# Side-chain changes in a nanobody against a Candida albicans lipid transfer protein

The starting design is a 117-residue nanobody (VHH) modelled against a patch of strands and loops on the phosphatidylglycerol/phosphatidylinositol transfer protein of Candida albicans. Every structure and effect on binding described here is computed rather than measured.

Target: TKPIPGDSPIEVCDASEKQLLHLDEVIVTPNPPVAGQNLTFTAVGTLDKTIEEGAYVEVEVRYGFIKLIHQTYDLCEEIVKVDLQCPIKSGKQTITKNVEIPEEVPPGKYLVVARAYTKDDEYITCLTATIIFPVQ

Starting design: EVQLVESGGGLVQPGGSLTLSCAASGFTISGYTVAWYRQAPGKKRELVAFIFPNGYADYMDSVKGRFTISRDNAKNSVYLQMNSLRAEDTAVYYCAALNYLTGEVSWGQGTLVTVSS

Structure prediction before any mutation:
Amino acid sequence: TKPIPGDSPIEVCDASEKQLLHLDEVIVTPNPPVAGQNLTFTAVGTLDKTIEEGAYVEVEVRYGFIKLIHQTYDLCEEIVKVDLQCPIKSGKQTITKNVEIPEEVPPGKYLVVARAYTKDDEYITCLTATIIFPVQ
Amino acid sequence: EVQLVESGGGLVQPGGSLTLSCAASGFTISGYTVAWYRQAPGKKRELVAFIFPNGYADYMDSVKGRFTISRDNAKNSVYLQMNSLRAEDTAVYYCAALNYLTGEVSWGQGTLVTVSS
Repeated sequence: TKPIPGDSPIEVCDASEKQLLHLDEVIVTPNPPVAGQNLTFTAVGTLDKTIEEGAYVEVEVRYGFIKLIHQTYDLCEEIVKVDLQCPIKSGKQTITKNVEIPEEVPPGKYLVVARAYTKDDEYITCLTATIIFPVQ
Repeated sequence: EVQLVESGGGLVQPGGSLTLSCAASGFTISGYTVAWYRQAPGKKRELVAFIFPNGYADYMDSVKGRFTISRDNAKNSVYLQMNSLRAEDTAVYYCAALNYLTGEVSWGQGTLVTVSS
């Protein structure tokens, strides 16, 4: 993996592959994330190509060796949640999102991997994070 | 409407056993992580056990070896088998269902377990 500047648990995965999104900074507050608290995610980067309808993101979440989530999402539907819409124009991008983490998330170690692709299967980004929720 | 209903609580002597049930209605429990919590008078609510949709379960140290959580997706229910009960297990027991895809959480109203010494 390749680290990203900023205070966050997020790194670039599959970094040897060409990726259209080049992240300059990612900040997650609080870091580490805390179950039951709102989390603010801020990302700044540059996008090499405009992203059209049909783009998708594959998300995998593991708890130890246990696969909890393995789903593919419509990227253009999901970015509405951060006040964006497709087409996402090439060039500089800045995203800020508040995420609510339920207090009821079981304690333990979670591995998150998200892979985003264009409609033509071109790699937009691979992001990974390891998050530990201690017993409260 | 979406509901979780706990049942099976009651009064039991130390060393005894109880089975708690958490029945879901208005949604399908099979895709949810389900946890049992308990709250004794004057104390914070604490996690007791949880079970993921695939059946993986884990327990707080204080109940390991005595409690077993299980799911029966055909009955849309989750169970907590409590054995070798002790006075410190006296509490209101709650089940909670978490949809980890959406972050939605549903809670039951609780069922009282009293272990008399």

Numbering is sequential along each chain and follows no antibody scheme. Residues belong to the binder unless marked as the target's.

In CDR2, Phe50 and Phe52 lie against target Tyr63 and Pro106, with Phe52 also reaching target Leu68, while Tyr56 covers target Tyr63 and Ile66. In CDR3, Tyr100 and Leu101 sit around target Ile69, and Leu98 and Val105 meet the target loop running from Pro102. Thr33 of CDR1 touches target Pro106. From the framework, Leu47 meets target Pro107, Met60 meets target Val135, and Trp107 hydrogen-bonds to target Glu104.

Each round makes one change to the parent, the best design so far.

## 1. Valine in place of Gly103

With valine at this CDR3 position, the design ranks level with the parent. Glycine only grazes target Pro102, whereas valine rests against it, and Leu101 picks up target Tyr73. However, Phe50 leaves target Tyr63 and Met60 leaves target Val135, which may cancel any benefit. The parent is kept.

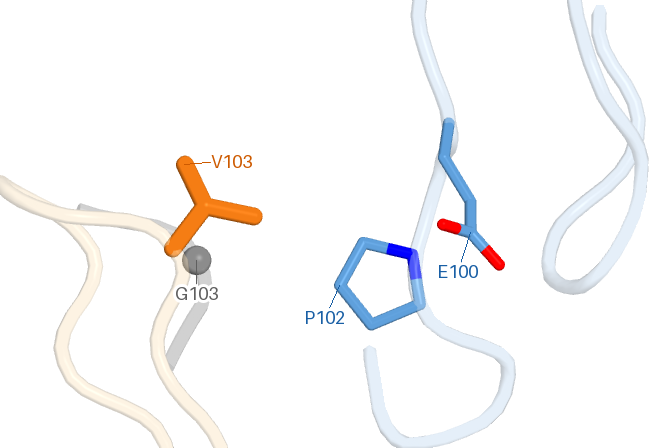
Valine (orange) in place of Gly103 (gray), with target Glu100 and Pro102 (blue). Dashes in these pictures mark polar contacts in a single prediction; the text counts only contacts that most of the models share.

## 2. Valine in place of Leu101

Shortening this CDR3 side chain to valine brings no predicted gain or loss. It holds target Ile69 but no longer reaches target Gln71, and Tyr100 slips off target Ile69. The lost contacts appear to matter little. Leucine stays.

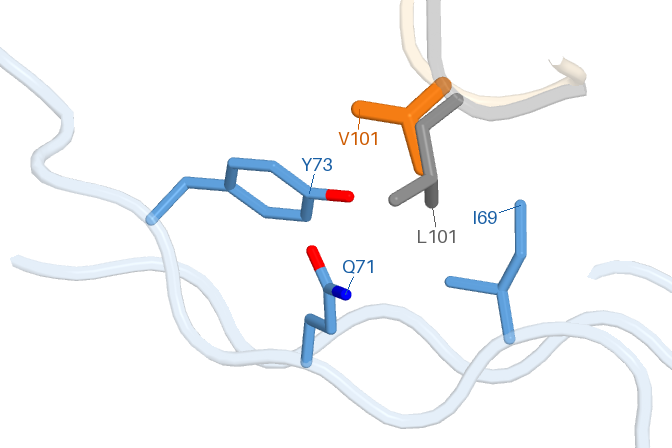
Valine in place of Leu101, with target Ile69, Gln71 and Tyr73.

## 3. Tryptophan in place of Tyr56

Tryptophan at this CDR2 position probably ranks lower and is not kept. It covers target Tyr63 and Ile66 as tyrosine does, and Phe52 also reaches target Ile66. These contacts do not explain the likely loss.

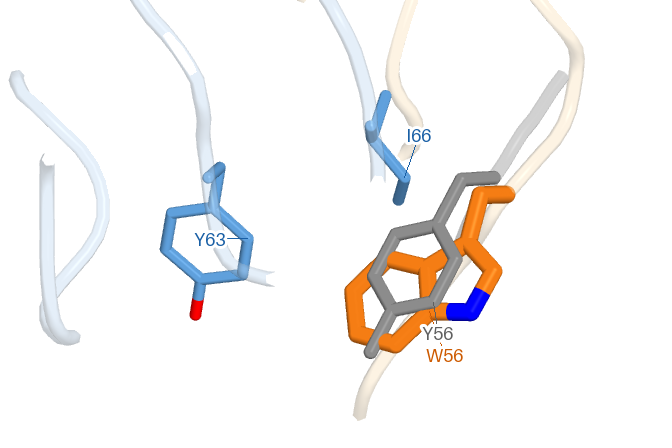
Tryptophan in place of Tyr56, with target Tyr63 and Ile66.

## 4. Glutamine in place of Tyr56

Glutamine is predicted to destabilize the complex severely, so tyrosine stays. The variant cannot be placed reliably on the target, leaving its contacts unknown. A flexible polar amide is plausibly a poor cover for the hydrophobic surface of target Tyr63 and Ile66, where the tyrosine ring lies.

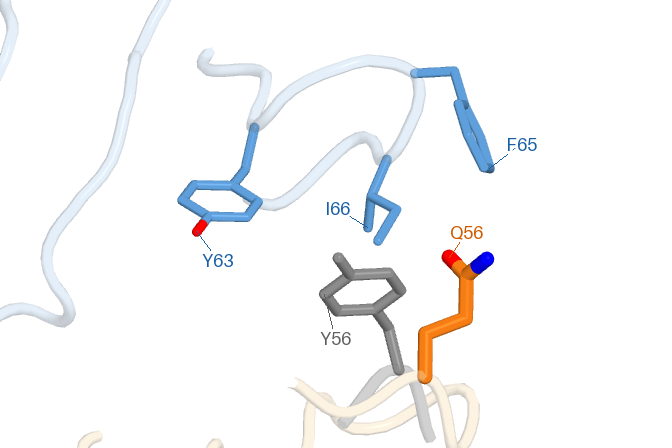
Glutamine in place of Tyr56, with target Tyr63, Phe65 and Ile66.

## 5. Isoleucine in place of Leu101

Isoleucine leaves the ranking essentially unchanged. It trades leucine's contacts with target Ile69 and Gln71 for target Tyr73, while Phe50 loses target Tyr63 and Met60 loses target Val135. The position seems to accept several aliphatic shapes, and the parent stands.

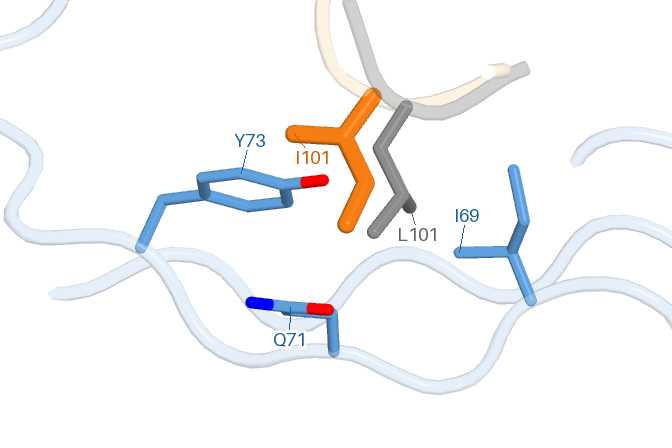
Isoleucine in place of Leu101, with target Ile69, Gln71 and Tyr73.

## 6. Isoleucine in place of Phe50

Isoleucine at this CDR2 position gives a large predicted loss and is dropped. The phenylalanine ring spans target Tyr63 and Pro106, whereas the variant has no dependable binding geometry. Aromatic rings fit well against tyrosine and proline, and a shorter, branched side chain may be unable to bridge them.

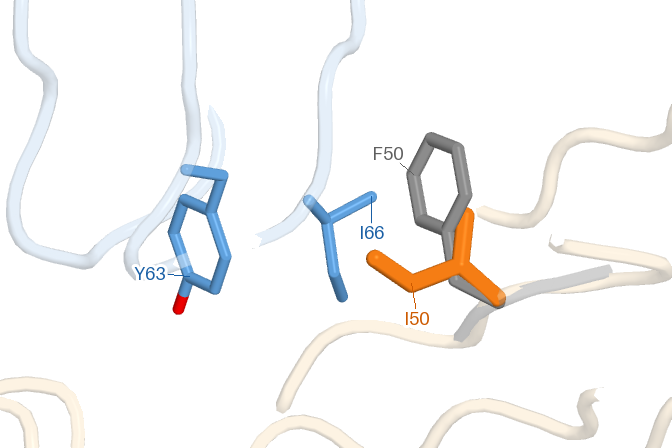
Isoleucine in place of Phe50, with the old binder laid onto the new pose beside target Tyr63 and Ile66.

## 7. Valine in place of Leu98

The design with valine at this CDR3 position ranks far lower. Leucine nestles against target Pro102 and Val105, but the variant's placement is too uncertain to assign contacts. Valine is shorter and branches closer to the backbone, so it may fail to reach this loop. Leucine is retained.

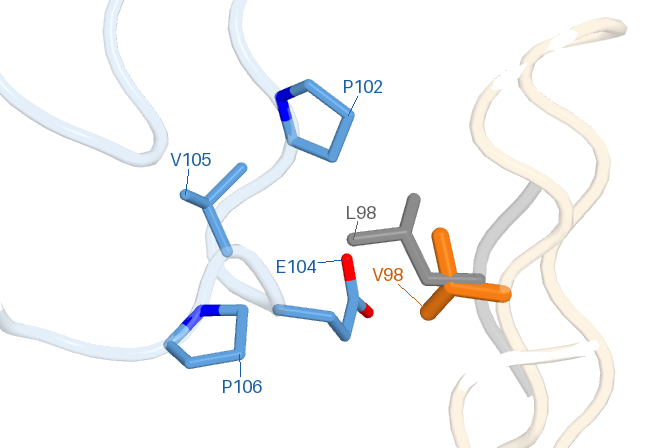
Valine in place of Leu98, with target Pro102, Glu104, Val105 and Pro106.

## 8. Valine in place of Asn54

Valine at this CDR2 position is predicted to stabilize the complex, and the variant becomes the parent. Asparagine only brushes target Ile66, and valine makes similarly faint contact with target Ile66 and Lys67. A nonpolar group may suit the neighbouring isoleucine better than an amide does, but such light contacts leave the gain largely unexplained.

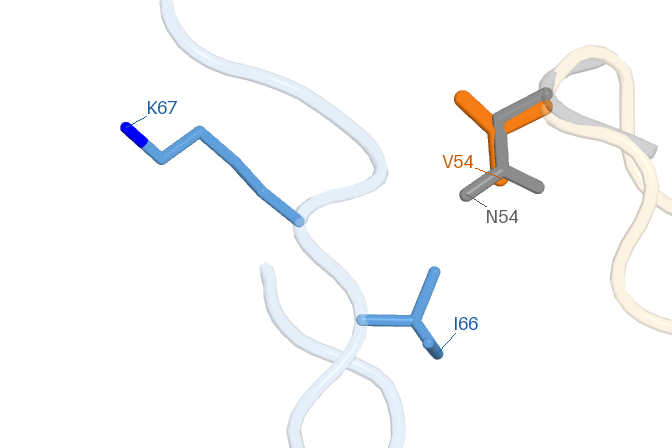
Valine in place of Asn54, with target Ile66 and Lys67.

## 9. Leucine in place of Gly103

Leucine brings a predicted gain and is carried forward with Val54. It settles onto target Pro102, which glycine hardly reaches, and no contact is lost elsewhere. Covering the nonpolar proline ring without disturbing other contacts may be what separates leucine from the valine of round 1, although the parents also differ.

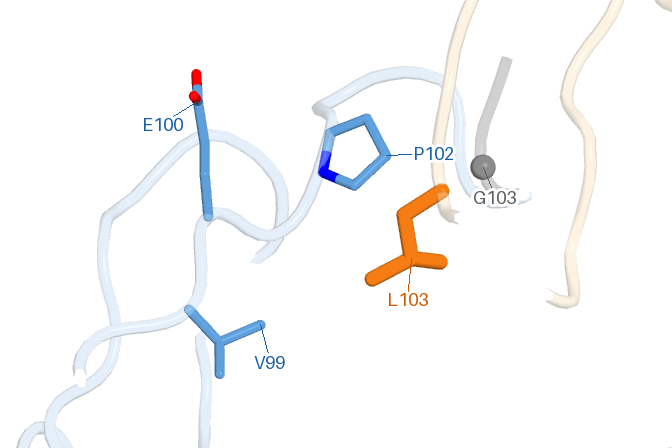
Leucine in place of Gly103, with target Val99, Glu100 and Pro102.

## 10. Proline in place of Leu101

Proline ranks lower and is not adopted. Leucine's contact with target Ile69 gives way to contact with target Gln71 and a hydrogen bond from the proline backbone to target Tyr73. Elsewhere, Phe50 exchanges target Tyr63 for target Pro107, Phe52 gains target Ile66, and Tyr100 hydrogen-bonds to target Tyr110. Proline restricts the backbone and may reshape CDR3 at a cost that the new bonds do not repay.

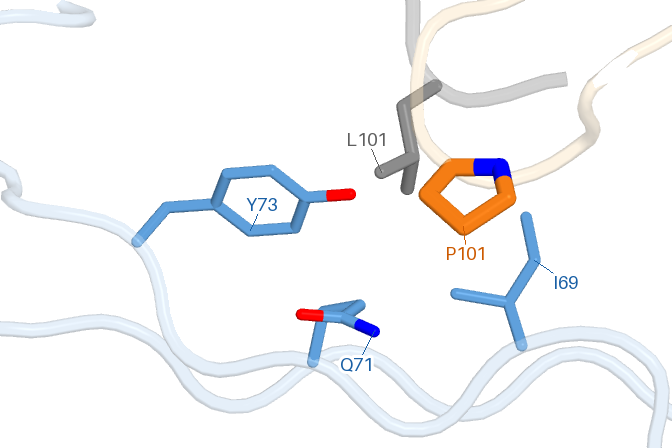
Proline in place of Leu101, with target Ile69, Gln71 and Tyr73.

## 11. Leucine in place of Tyr56

Leucine ranks about the same as tyrosine, which stays. Contact with target Tyr63 and Ile66 persists, while Phe50 adds target Pro107 and Phe52 adds target Tyr110. Taken with the glutamine and tryptophan results, this suggests that the position needs a moderately large hydrophobic side chain, aromatic or not.

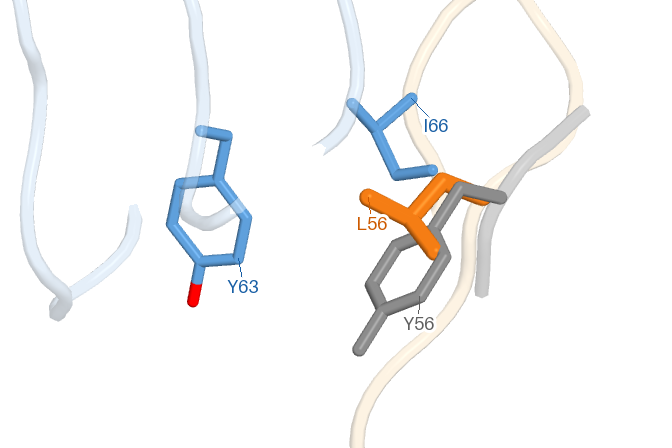
Leucine in place of Tyr56, with target Tyr63 and Ile66.

## 12. Leucine in place of Tyr100

With leucine at this CDR3 position, the design ranks higher and becomes the parent, retaining Val54 and Leu103. Tyrosine lies against target Leu68 and Ile69 and hydrogen-bonds to the backbone of the former. Leucine loses the bond and only skims those residues, so the contacts do not account for the gain. One possibility is that accommodating the ring and stripping water from its hydroxyl cost more than the bond returns.

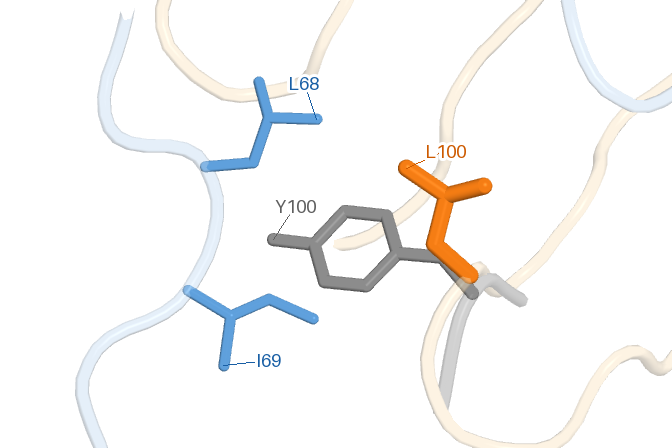
Leucine in place of Tyr100, with target Leu68 and Ile69.

## 13. Methionine in place of Phe52

Methionine at this CDR2 position is predicted to destabilize the complex greatly and is discarded. Like phenylalanine, it reaches target Tyr63, Leu68 and Pro106, but Phe50 loses target Tyr63. A flexible chain may touch the same residues without filling the space between them as a flat, rigid ring does.

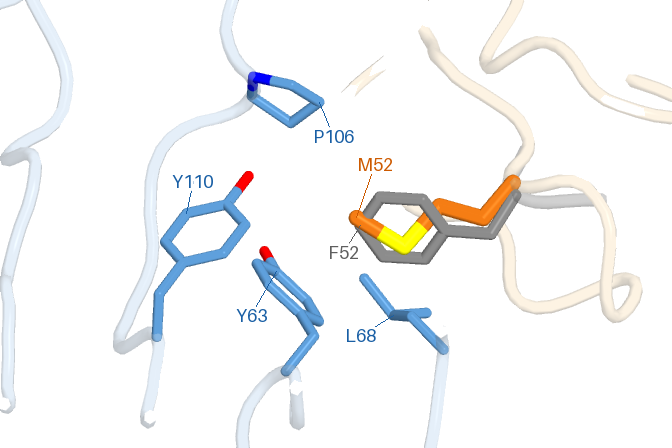
Methionine in place of Phe52, with target Tyr63, Leu68, Pro106 and Tyr110.

## 14. Valine in place of Phe52

Valine ranks far below the parent. It keeps target Leu68 but loses target Tyr63 and Pro106, presumably because it is too short to span them. A new contact between Leu98 and target Pro102 does not compensate, and phenylalanine remains.

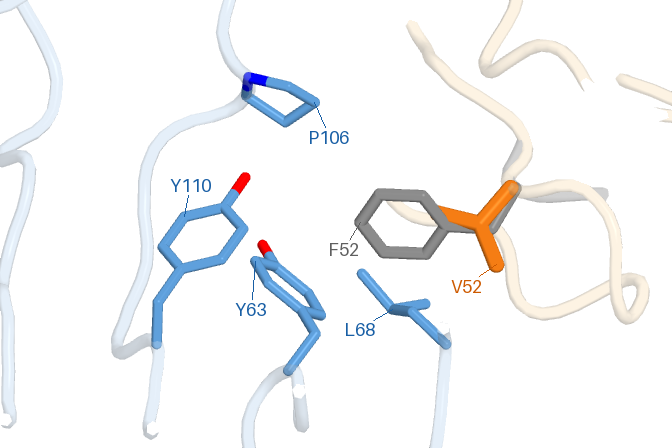
Valine in place of Phe52, with target Tyr63, Leu68, Pro106 and Tyr110.

## 15. Alanine in place of Val105

Trimming the binder's Val105 in CDR3 to alanine is neutral in the prediction. Alanine holds target Glu104 and releases target Pro102, while Leu98 gains contact with both. Leu98 may thus make up for the smaller side chain. The parent is unchanged.

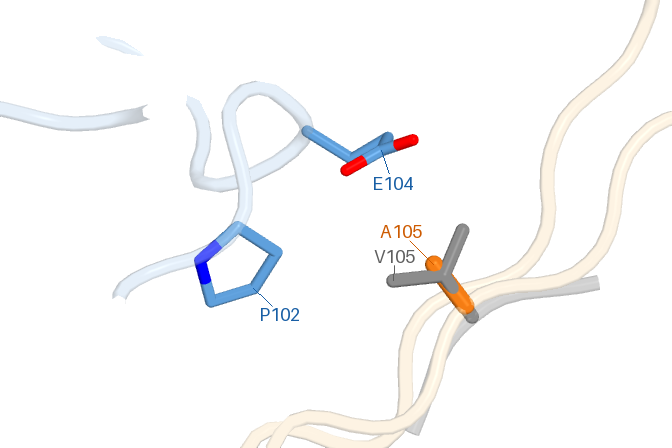
Alanine in place of binder Val105, with target Pro102 and Glu104.

## 16. Asparagine in place of Leu98

Asparagine gives a predicted loss and is not kept. Leucine's hydrophobic contact with target Val105 is replaced by a hydrogen bond to the backbone of target Glu104, and Leu100 now meets target Val105. As with valine in round 7, the result suggests that this site favors leucine's combination of reach and nonpolar surface.

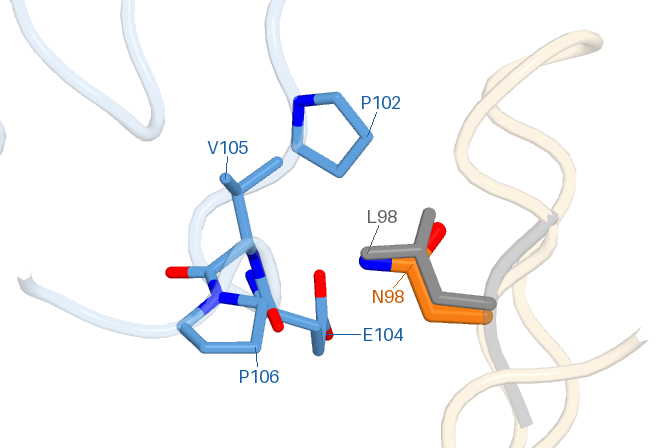
Asparagine in place of Leu98, with target Pro102, Glu104, Val105 and Pro106.

## 17. Arginine in place of Val105

Arginine ranks alongside the parent, so valine stays. It forms salt bridges with target Glu100 and Glu104 and still lies against the latter, but gives up target Pro102. Leu98 gains target Pro102 and Glu104. The charge pairs may only just repay the cost of drawing their groups out of water.

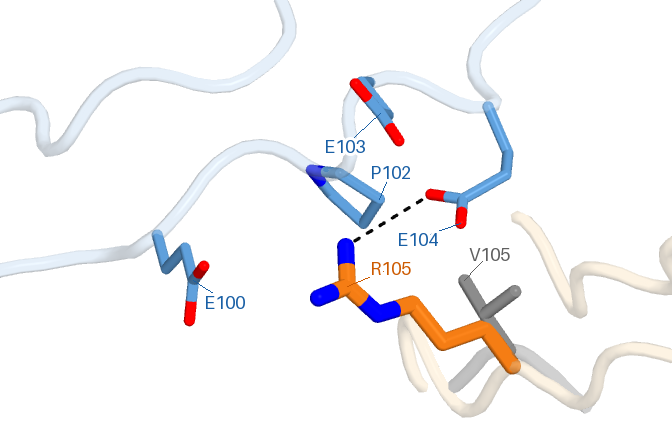
Arginine in place of binder Val105, with target Glu100, Pro102, Glu103 and Glu104.

## 18. Isoleucine in place of Leu101

On the parent carrying Val54, Leu100 and Leu103, isoleucine makes no appreciable difference to the ranking and is not adopted. Leucine here touches target Ile69 and Tyr73. Isoleucine keeps only the former, while Leu98 gains target Pro102. The position's tolerance of aliphatic side chains appears to hold in this background too.

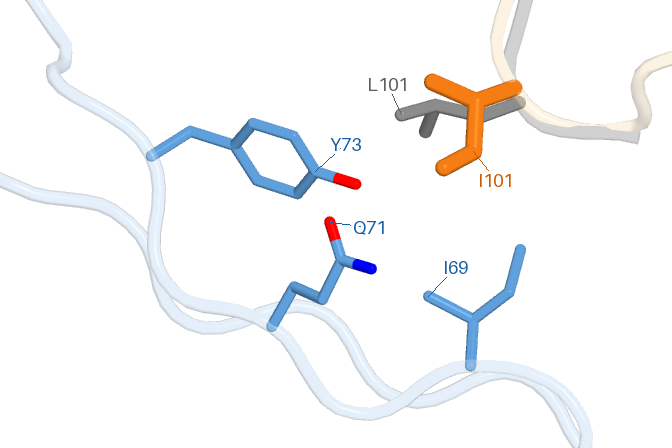
Isoleucine in place of Leu101, with target Ile69, Gln71 and Tyr73.

## 19. Tyrosine in place of Phe52

Tyrosine is predicted to destabilize the complex, and the parent stands. The ring retains target Tyr63, Leu68 and Pro106 and now both touches and hydrogen-bonds to target Tyr110, while Phe50 adds target Pro107. The added contacts do not explain the loss, though burying a hydroxyl in this largely nonpolar site may be costly. Keeping the ring may be why tyrosine fares better than methionine or valine.

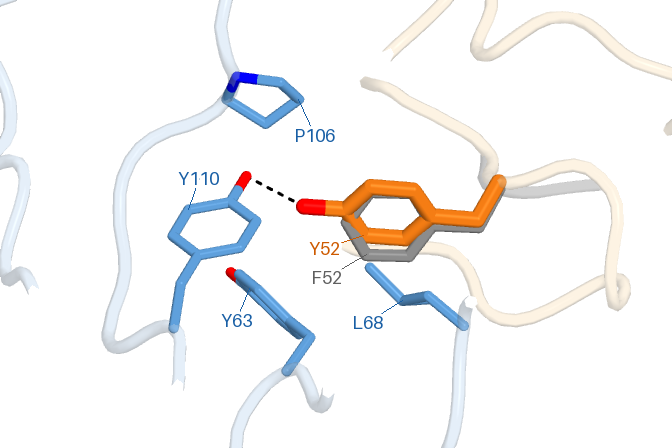
Tyrosine in place of Phe52, with target Tyr63, Leu68, Pro106 and Tyr110.

## The final design and what the target favors

The best design is that of round 12, with valine in place of Asn54 and leucine in place of both Tyr100 and Gly103. It ranks far higher than the start, and its interface is predicted with confidence.

Final design: EVQLVESGGGLVQPGGSLTLSCAASGFTISGYTVAWYRQAPGKKRELVAFIFPVGYADYMDSVKGRFTISRDNAKNSVYLQMNSLRAEDTAVYYCAALNLLTLEVSWGQGTLVTVSS

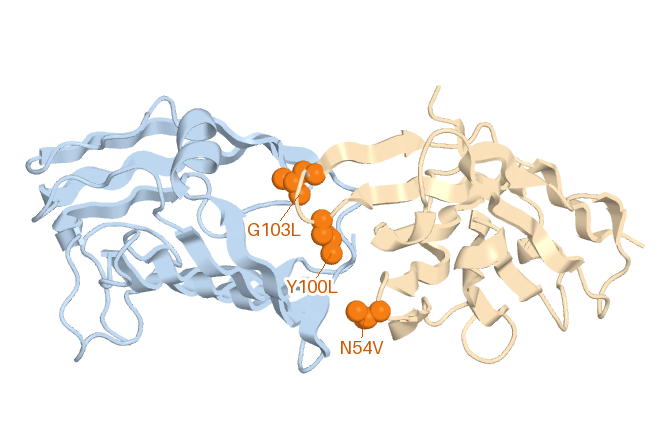
The final complex, with the target pale blue, the binder pale orange and the side chains that differ from the start as orange spheres.

The predictions favor a mostly hydrophobic binding face fitted to target Tyr63, Ile66 and Leu68 and to the target loop from Pro102 to Pro107. Among the positions varied, binder residues 50, 52, 56 and 98 appear to carry the interface. Phenylalanine is preferred at 50 and 52, against target Tyr63 and Pro106. Tyrosine or leucine serves at 56, and leucine suits 98, against target Val105. Thr33, Leu47, Met60 and Trp107 make their original contacts in the final design, but their importance is untested.

Around this core, the predictions favor valine at 54 and leucine at 100 and 103, although only Leu103 makes firm contact. Position 101 accepts leucine, isoleucine or valine, and binder position 105 accepts valine, alanine or arginine.

The predictions argue against giving up the ring at 50 or 52, adding a hydroxyl at 52, placing a polar amide at 56 or 98, shortening 98, putting proline at 101 and, probably, enlarging 56 to tryptophan. No variant that adds a hydrogen bond or salt bridge ranks above its parent, so well-fitted nonpolar side chains are the better-supported route to higher predicted affinity at this site.